# A nanobody against a MerR-family transcriptional regulator

A leucine on a helix near the target's N terminus is the landmark of this site, with framework and loop residues of the starting nanobody gathered around it. The target is a MerR-family transcriptional regulator from Gammaproteobacteria, possibly a single domain of the protein.

Target sequence: MLIGRVSELTGATRKAIRHYESIGLITPPDRKGSYRIYNDHDVIVISMICRAKTLGFSLFEIKDIVSKKTKEKKLPIDLVYRLIDKKISDLKQEAEDLLLKMENLKEFKVDLVKEFT

Starting nanobody (VHH): EVQLVESGGGQVETGGSLRLSCQASGSLSGYRSVAWFRQRPGKEREFVATILIGSGTITYGSSVKGRFTISRDNAKSTVYLQMNSLKPEDTAVYYCYALAFFSLSWGQGTQVTVSS

The predicted pose of the binder on its target:
């Protein structure tokens, strides 16, 4: 199928799909004349990339995993576990920071009420 | 594994309506998208409609836009294709297509025949 249909089925933009190819995150698709032809495997890989992004992984983190797998001929499961644990920890910290901002705004509002009454 | 059970095909007169159903295994939340394709006699398989499960974004093929409506029922893990104002050129085998995050699957197909 052509890139436009792949984009509609995966939700990845055409620009994103071309970018994934350019950085080596997906293999170059087959061609029919000048047109990129994506097979079922290509569509599945793009779907997996979209899932990883939804979970908060960057393209750099995804590519790092893929690069090490290619070099070592194995999924680097210990690296994957560390990246997941780090992502969870980072998300916990971000949530704590947001709660602190909420508390700071509440205090600021109290201060404003006191000043203008 | 993804399994798809299609239903709702049959014969209808020009101007009539049919509703196709595609019941997918597991919860729809486990899917990236669900789509309908069709194969008209002597033609290659062509896109009909898709729905992105996460965003709810819907896309239609140009030949069916305004006449067909894709929808879903999460409780039944089912995607529907409501086909209105049917024409003889809509005669085809209709296929459900489901893209999960780690696999994809095609349904067995259901015949839709629109008589003059």
């Amino acid at each position: 199928m052509l890139i436009g249909r792949v984009s509609e089925l995966t939700g990845a933009t055409r620009k994103a799909i071309r970018h994934y190819e350019s950085i080596g995150l997906i293999t170059p698709p087959d061609r029919k004349g000048s047109y990129r032809i994506y097979n079922d495997h290509d569509v599945i890989v793009i779907s997996m990339i979209c899932r990883a992004k939804t979970l908060g992984f960057s393209l750099f983190e995804i590519k790092d995993i893929v690069s090490k797998k290619t070099k070592e001929k194995k999924l680097p499961i210990d690296l994957v576990y560390r990246l997941i644990d780090k992502k969870i920890s980072d998300l916990k910290q971000e949530a704590e920071d947001l709660l602190l901002k909420m508390e700071n705004l509440k205090e600021f509002k109290v201060d404003l009420v006191k000043e203008f009454t | 594994e993804v399994q798809l059970v299609e239903s709702g095909g049959g014969q209808v007169e020009t101007g009539g309506s049919l509703r196709l159903s595609c019941q997918a295994s597991g919860s729809l939340s486990g899917y990236r998208s669900v789509a309908w394709f069709r194969q008209r006699p002597g033609k290659e398989r062509e896109f009909v409609a898709t729905i992105l499960i996460g965003s709810g974004t819907i896309t239609y093929g140009s030949s069916v836009k305004g006449r067909f409506t894709i929808s879903r029922d999460n409780a039944k893990s089912t995607v529907y294709l409501q086909m209105n104002s049917l024409k003889p050129e809509d005669t085809a085998v209709y296929y459900c297509y489901a893209l999960a995050f780690f696999s994809l699957s095609w349904g067995q197909g259901t015949q839709v025949t629109v008589s003059s």

Residues are numbered sequentially along each chain, without an antibody numbering scheme. All structures and outcomes are computed predictions of the interface, and none is measured.

The leucine is the target's Leu9. The nanobody's CDR1 and CDR2 meet the stretch from Glu8 to Gly11, while CDR3 lies along the helical surface from Asp40 to Arg51. Each candidate is made from the best design so far and compared with it, and its swaps are carried forward only if it takes over that place.

## CDR2 and CDR3

The first candidate combines Ser55 to Asp, Ile58 to Thr and Ala100 to Gly, and predicted binding is essentially unchanged. Positions 55 and 58, in CDR2, make no lasting contact with the target before or after. In CDR3, position 100 keeps its backbone hydrogen bond to the target's Ser47. The swaps could be individually neutral or could offset one another, and the starting design stays in place.

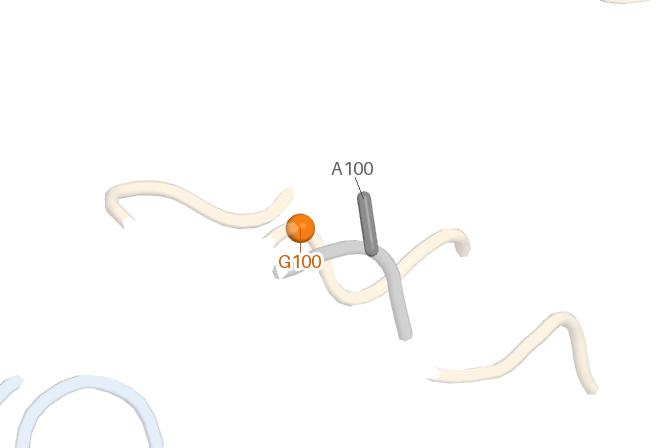
Ala100 to Gly, with no target residue near enough to draw; close-ups show the old side chain in gray, the new one in orange and target residues in blue. Here and below, any dashes link polar atoms that lie close in one sampled model; the text follows the consensus of the predictions, so the two can differ.

Swapping Leu52 to Ser gives a poorer predicted binder. This CDR2 leucine rests against the target's Gly11, and serine loses the contact. Glycine has no side chain, so covering it probably takes some nonpolar bulk from the binder. Elsewhere, Leu99 gains contact with the target's Leu9 as Phe37 loses it, and Trp106 forms a hydrogen bond to the target's Asp40, but these shifts do not compensate.

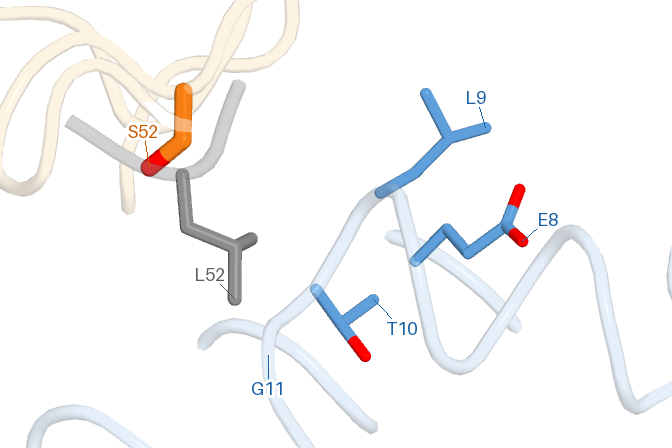
Leu52 to Ser, beside target residues Glu8, Leu9, Thr10 and Gly11.

With Leu104 to Arg, predicted binding is sharply reduced. The CDR3 leucine lies against the target's Asp40, Val43 and Ile44, whereas the arginine candidate cannot be placed reliably on the target. Although Asp40 offers an opposite charge, the rest of this patch is nonpolar and probably suits a long, charged side chain poorly.

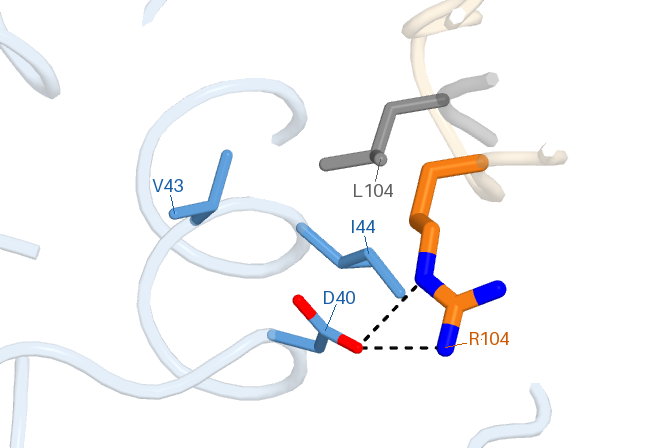
Leu104 to Arg, with the target's Asp40, Val43 and Ile44.

Ala100 to Gly, made alone, outperforms the starting design in silico and is carried forward. The backbone hydrogen bond to the target's Ser47 persists, and the framework's Phe37 loses contact with Leu9, so the contacts do not explain the gain. Glycine may let the loop adopt a more comfortable conformation. The result also suggests that the CDR2 swaps in the first candidate together cancelled this benefit.

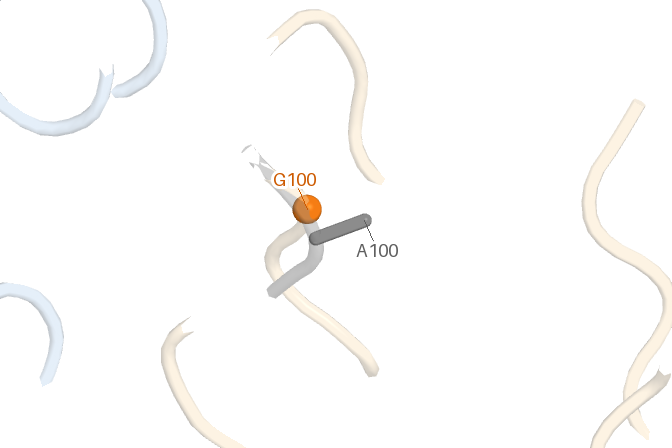
Ala100 to Gly, with no target residue close enough to be shown.

## Around the target's Leu9 and Ile44

The candidate carrying Ser33 to Trp is predicted to bind much worse. In the best design so far, this CDR1 serine sits against the target's Leu9 and hydrogen-bonds to its backbone. With tryptophan, no dependable binding arrangement emerges. The swap removes the hydroxyl and puts a large ring system where there is probably little room.

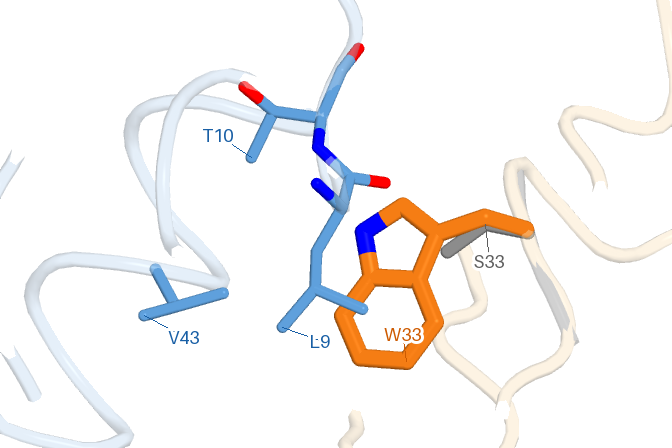
Ser33 to Trp, overlaid on the earlier design's pose, with the target's Leu9, Thr10 and Val43.

Ser103 to Ile also underperforms in silico by a wide margin. The CDR3 serine only grazes the target's Ile44, and the isoleucine candidate has no well-defined position on the target. So light a contact does not account for the loss. Serine may matter more for the shape of the loop than for anything it touches.

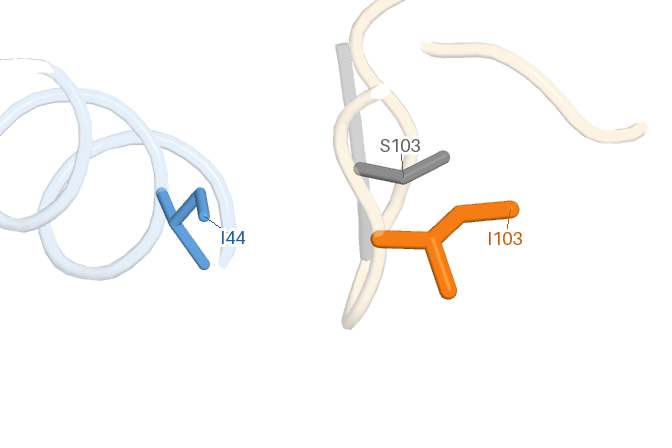
Ser103 to Ile, next to the target's Ile44.

Changing Leu104 to Ile yields a better predicted binder, which becomes the best design so far. The target partners are still Asp40, Val43 and Ile44. The two side chains have the same size and nonpolar character, but isoleucine branches closer to the backbone. That shape may fit the helix surface more closely or help steady the loop.

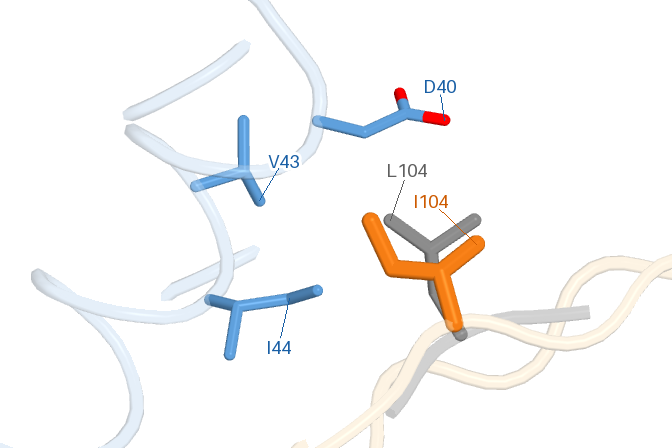
Leu104 to Ile, against the target's Asp40, Val43 and Ile44.

When Arg32 to Lys, Phe102 to Ala and Ile104 to Thr are combined, predicted binding is greatly reduced. Before the swaps, Arg32 in CDR1 hydrogen-bonds to the backbone of the target's Thr10 and lies against Thr10 and Cys50. Phe102 covers the target's Met48 and Leu75, and Ile104 occupies the patch around Val43. Afterward, the complex cannot be modelled with confidence. Reduced nonpolar surface in CDR3 is a plausible cause, but no single swap can be blamed.

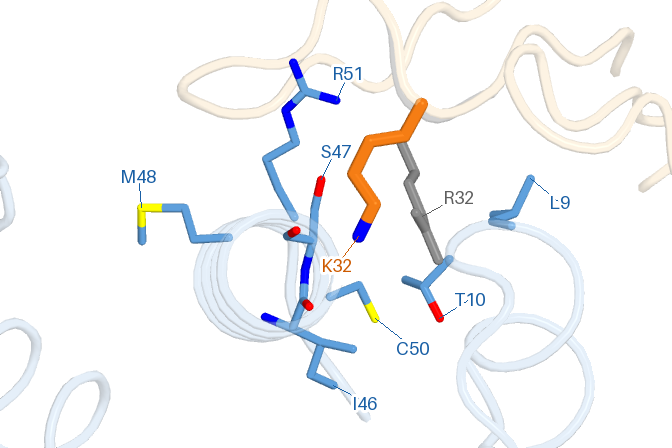
Arg32 to Lys, overlaid on the earlier design's pose, with target residues including Thr10, Ser47 and Cys50.

Ile104 to Met produces a much poorer predicted binder. Methionine still reaches the target's Asp40, Val43 and Ile44, and the only contact lost is elsewhere, between the binder's Thr50 and the target's Leu9. That seems little for so large a drop. Taken with the leucine and arginine results, it suggests that position 104 prefers a compact, branched side chain to a long, flexible one, even when the latter is nonpolar.

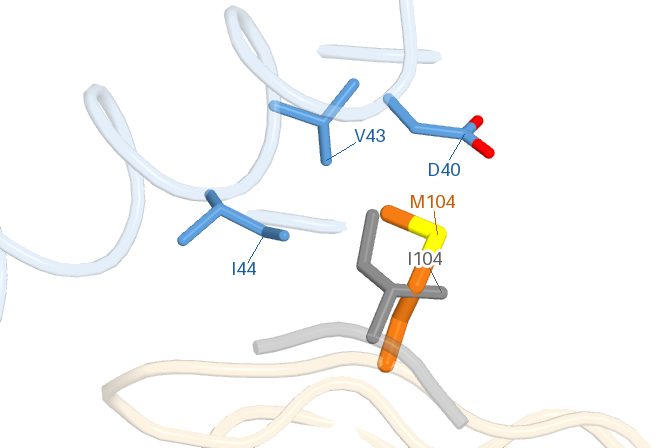
Ile104 to Met, with the target's Asp40, Val43 and Ile44.

## CDR1 and its partners around Thr10

A candidate with Arg32 to Ala, Leu99 to Ser and Phe102 to Thr is predicted to bind far worse. Ala32 gives up the target's Thr10 and Cys50 and only brushes Ser47. Leu99 bridges the target's Leu9, Thr10, Val43 and Ser47, whereas serine just skims Val43 and Ser47. Thr102 trades Met48 and Leu75 for a faint contact with Ile44.

The binder's Gly100 also loses its hydrogen bond to Ser47. New contacts from Ser33 to the target's Leu9 and from Phe101 to Ser47 do not make up the difference. Shrinking these side chains together probably leaves the interface underfilled, though their separate effects are unknown.

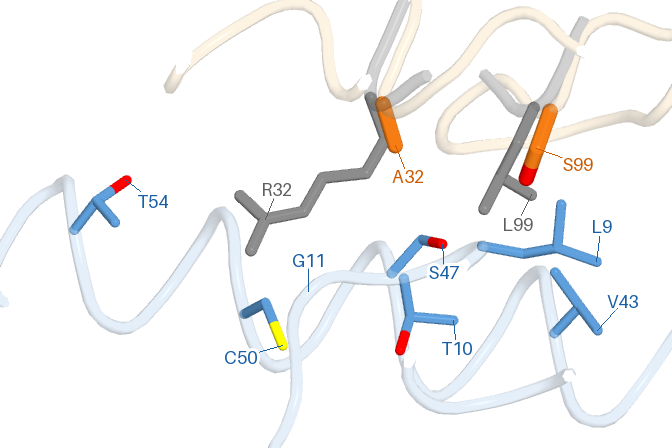
Leu99 to Ser and Arg32 to Ala, with target residues including Leu9, Thr10, Val43, Ser47 and Cys50.

Tyr97 to Arg strongly underperforms the best design so far in silico. The tyrosine, at the base of CDR3, leans on the target's Leu9, and with arginine the nanobody's placement becomes uncertain. An aromatic ring offers leucine a broad nonpolar face, which a flexible, charged side chain probably cannot replace.

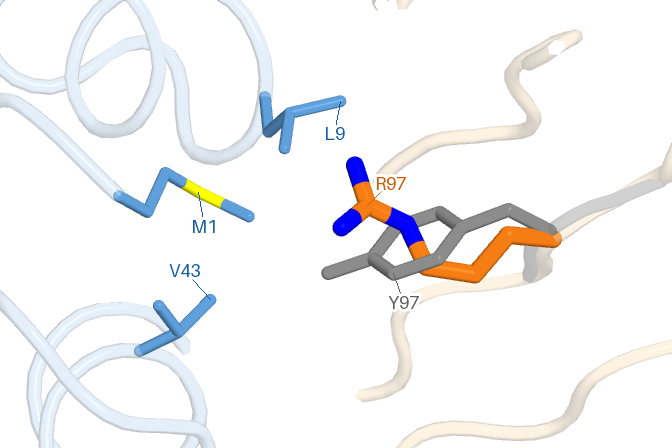
Tyr97 to Arg, overlaid on the earlier design's pose, with the target's Met1, Leu9 and Val43.

Together, Ser33 to Arg, Leu52 to Phe and Phe102 to Gln make a far poorer predicted binder. The original residues supply the hydrogen bond to the target's Leu9 backbone, the cover over Gly11 and the contact with Met48 and Leu75, respectively. The candidate has no reliable bound model. Crowding at position 33 would agree with the tryptophan result, but the other swaps may contribute as well.

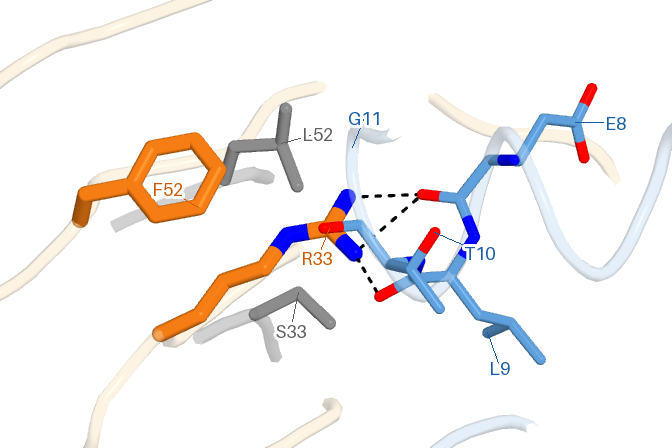
Ser33 to Arg and Leu52 to Phe, beside the target's Glu8, Leu9, Thr10 and Gly11.

With Arg32 to Gln, Ser33 to Ala and Ile104 to Leu, predicted binding is reduced. Gln32 keeps both the contact and the backbone hydrogen bond with the target's Thr10 but no longer reaches Cys50. Ala33, lacking a hydroxyl, loses the hydrogen bond to Leu9. Leu104 misses the target's Val43, and Leu52 slips off Gly11. Returning to leucine at 104 undoes an earlier gain, so the loss cannot be assigned to CDR1 alone.

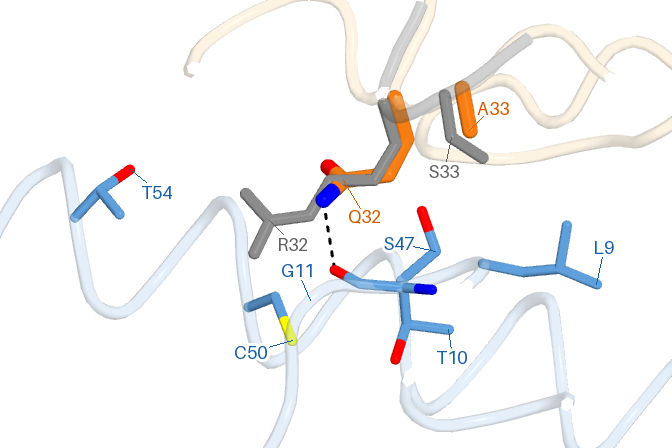
Arg32 to Gln and Ser33 to Ala, with target residues including Leu9, Thr10 and Cys50.

The combination of Gly30 to Asn, Arg32 to Asn and Val34 to Phe is predicted to bind better, and all three CDR1 swaps are carried forward. Asn32 gives up the target's Cys50 but keeps the contact and backbone hydrogen bond with Thr10, and it adds a hydrogen bond to Ser47. Its short amide thus links the two sides of the site, a plausible source of the gain. Positions 30 and 34 have no persistent target contact before or after, but they could shape the loop, so the credit belongs to the set.

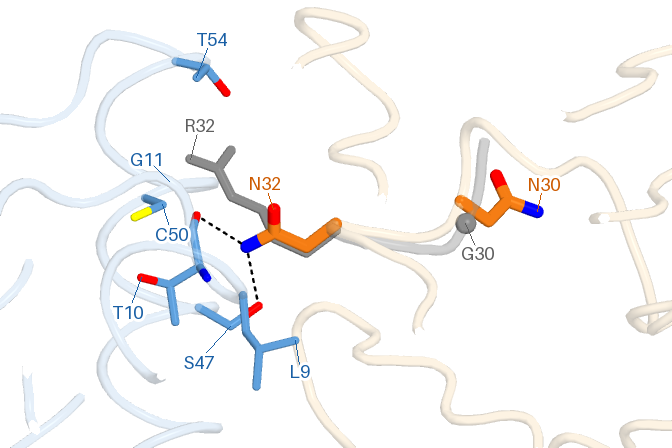
Arg32 to Asn and Gly30 to Asn, with target residues including Thr10, Ser47 and Cys50.

## The tip of CDR3

For Ser103 to Pro, predicted binding is markedly reduced. Proline grazes the target's Ile44 just as serine does, but the neighboring Phe102 loses the target's Met48, and Asn32 no longer sits snugly against Thr10. Both proline and isoleucine restrict the backbone and lack a hydroxyl, which suggests that the loop relies on serine's flexibility or polarity.

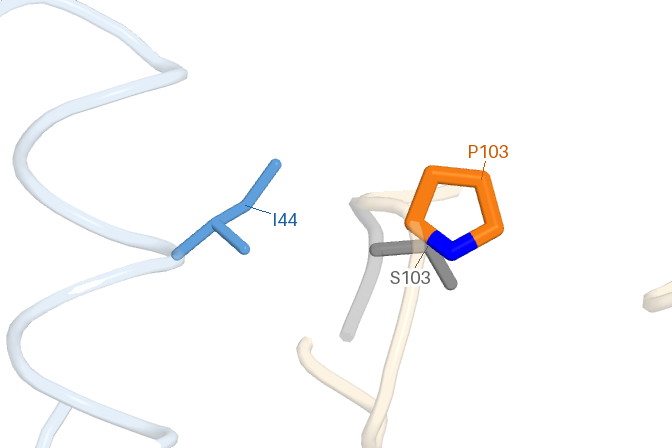
Ser103 to Pro, near the target's Ile44.

Phe101 to Tyr leaves predicted binding about the same and is not retained. Either ring lies against the target's Arg51, a common pairing for aromatic and arginine side chains. The added hydroxyl brings no new hydrogen bond to the target, and Phe102 loses its contact with Leu75 at no evident net cost.

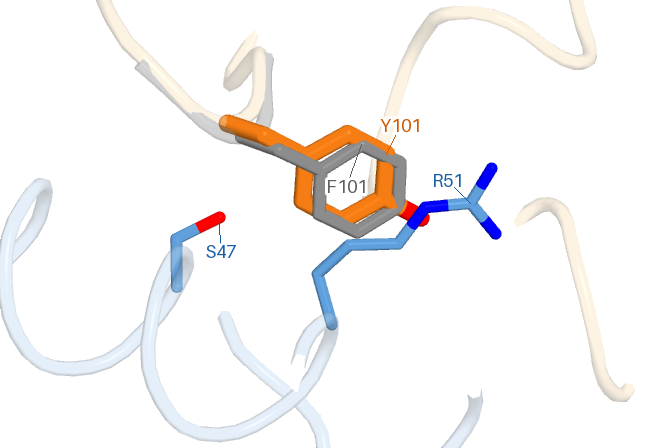
Phe101 to Tyr, with the target's Ser47 and Arg51.

The Gly100 to Met candidate underperforms in silico. Its backbone still hydrogen-bonds to the target's Ser47, and the longer side chain adds no contact. Glycine is thus favored over both alanine and methionine, perhaps because of the backbone freedom it allows, since the contacts do not distinguish them.

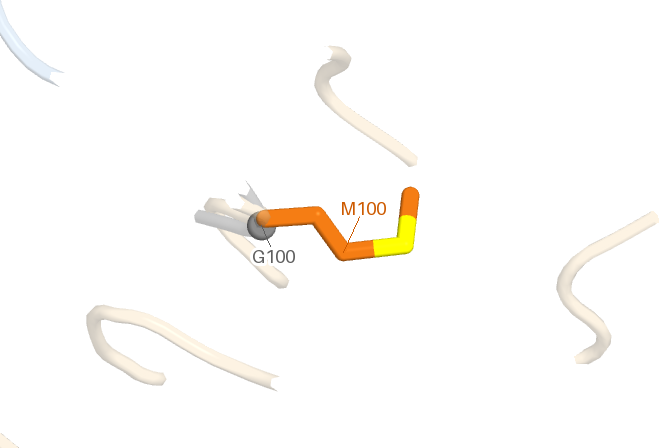
Gly100 to Met, with no target residue within drawing range.

## The interface as a whole

The best design overall carries Gly30 to Asn, Arg32 to Asn, Val34 to Phe, Ala100 to Gly and Leu104 to Ile. It is a far better predicted binder than the starting nanobody, and its interface is modelled with confidence.

Final sequence: EVQLVESGGGQVETGGSLRLSCQASGSLSNYNSFAWFRQRPGKEREFVATILIGSGTITYGSSVKGRFTISRDNAKSTVYLQMNSLKPEDTAVYYCYALGFFSISWGQGTQVTVSS

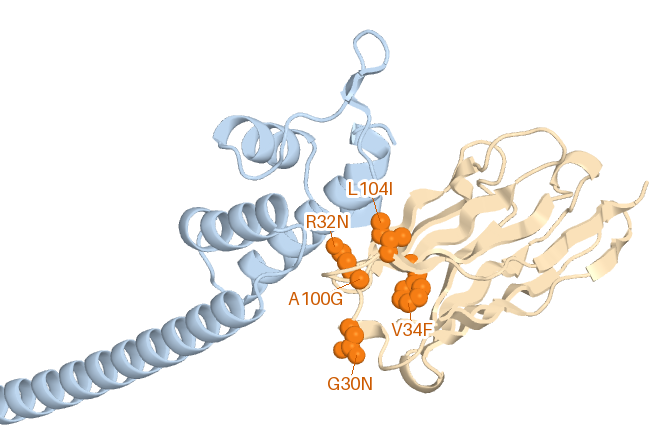
The whole final complex, with the target in pale blue, the binder in pale orange and side chains that differ from the start as orange spheres.

Around the target's Leu9 to Gly11, the predictions favor nonpolar cover combined with hydrogen bonds to the backbone. The binder's Tyr97 and Leu99 meet Leu9, Leu52 covers Gly11, and the small, polar Ser33 bonds to the Leu9 backbone. Asn32 links Thr10 to Ser47, although its benefit is seen only alongside Asn30 and Phe34. Phe47, Thr50 and Thr59 border the site at the target's Arg5 and Glu8 and remain untested.

Along the target's Asp40 to Arg51, the predictions favor a compact, branched, nonpolar residue at binder position 104, with isoleucine the best of those tried. They also favor glycine at 100 and serine at 103, probably for loop shape. Either phenylalanine or tyrosine at 101 suits the target's Arg51. Leu99 and Phe102 supply nonpolar bulk toward Val43 and Met48, and candidates replacing them fare poorly, though always with other swaps present.

The swaps to avoid, according to these predictions, are those that put bulk at 33, arginine at 97, a long side chain at 100 or 104, serine at 52, or isoleucine or proline at 103.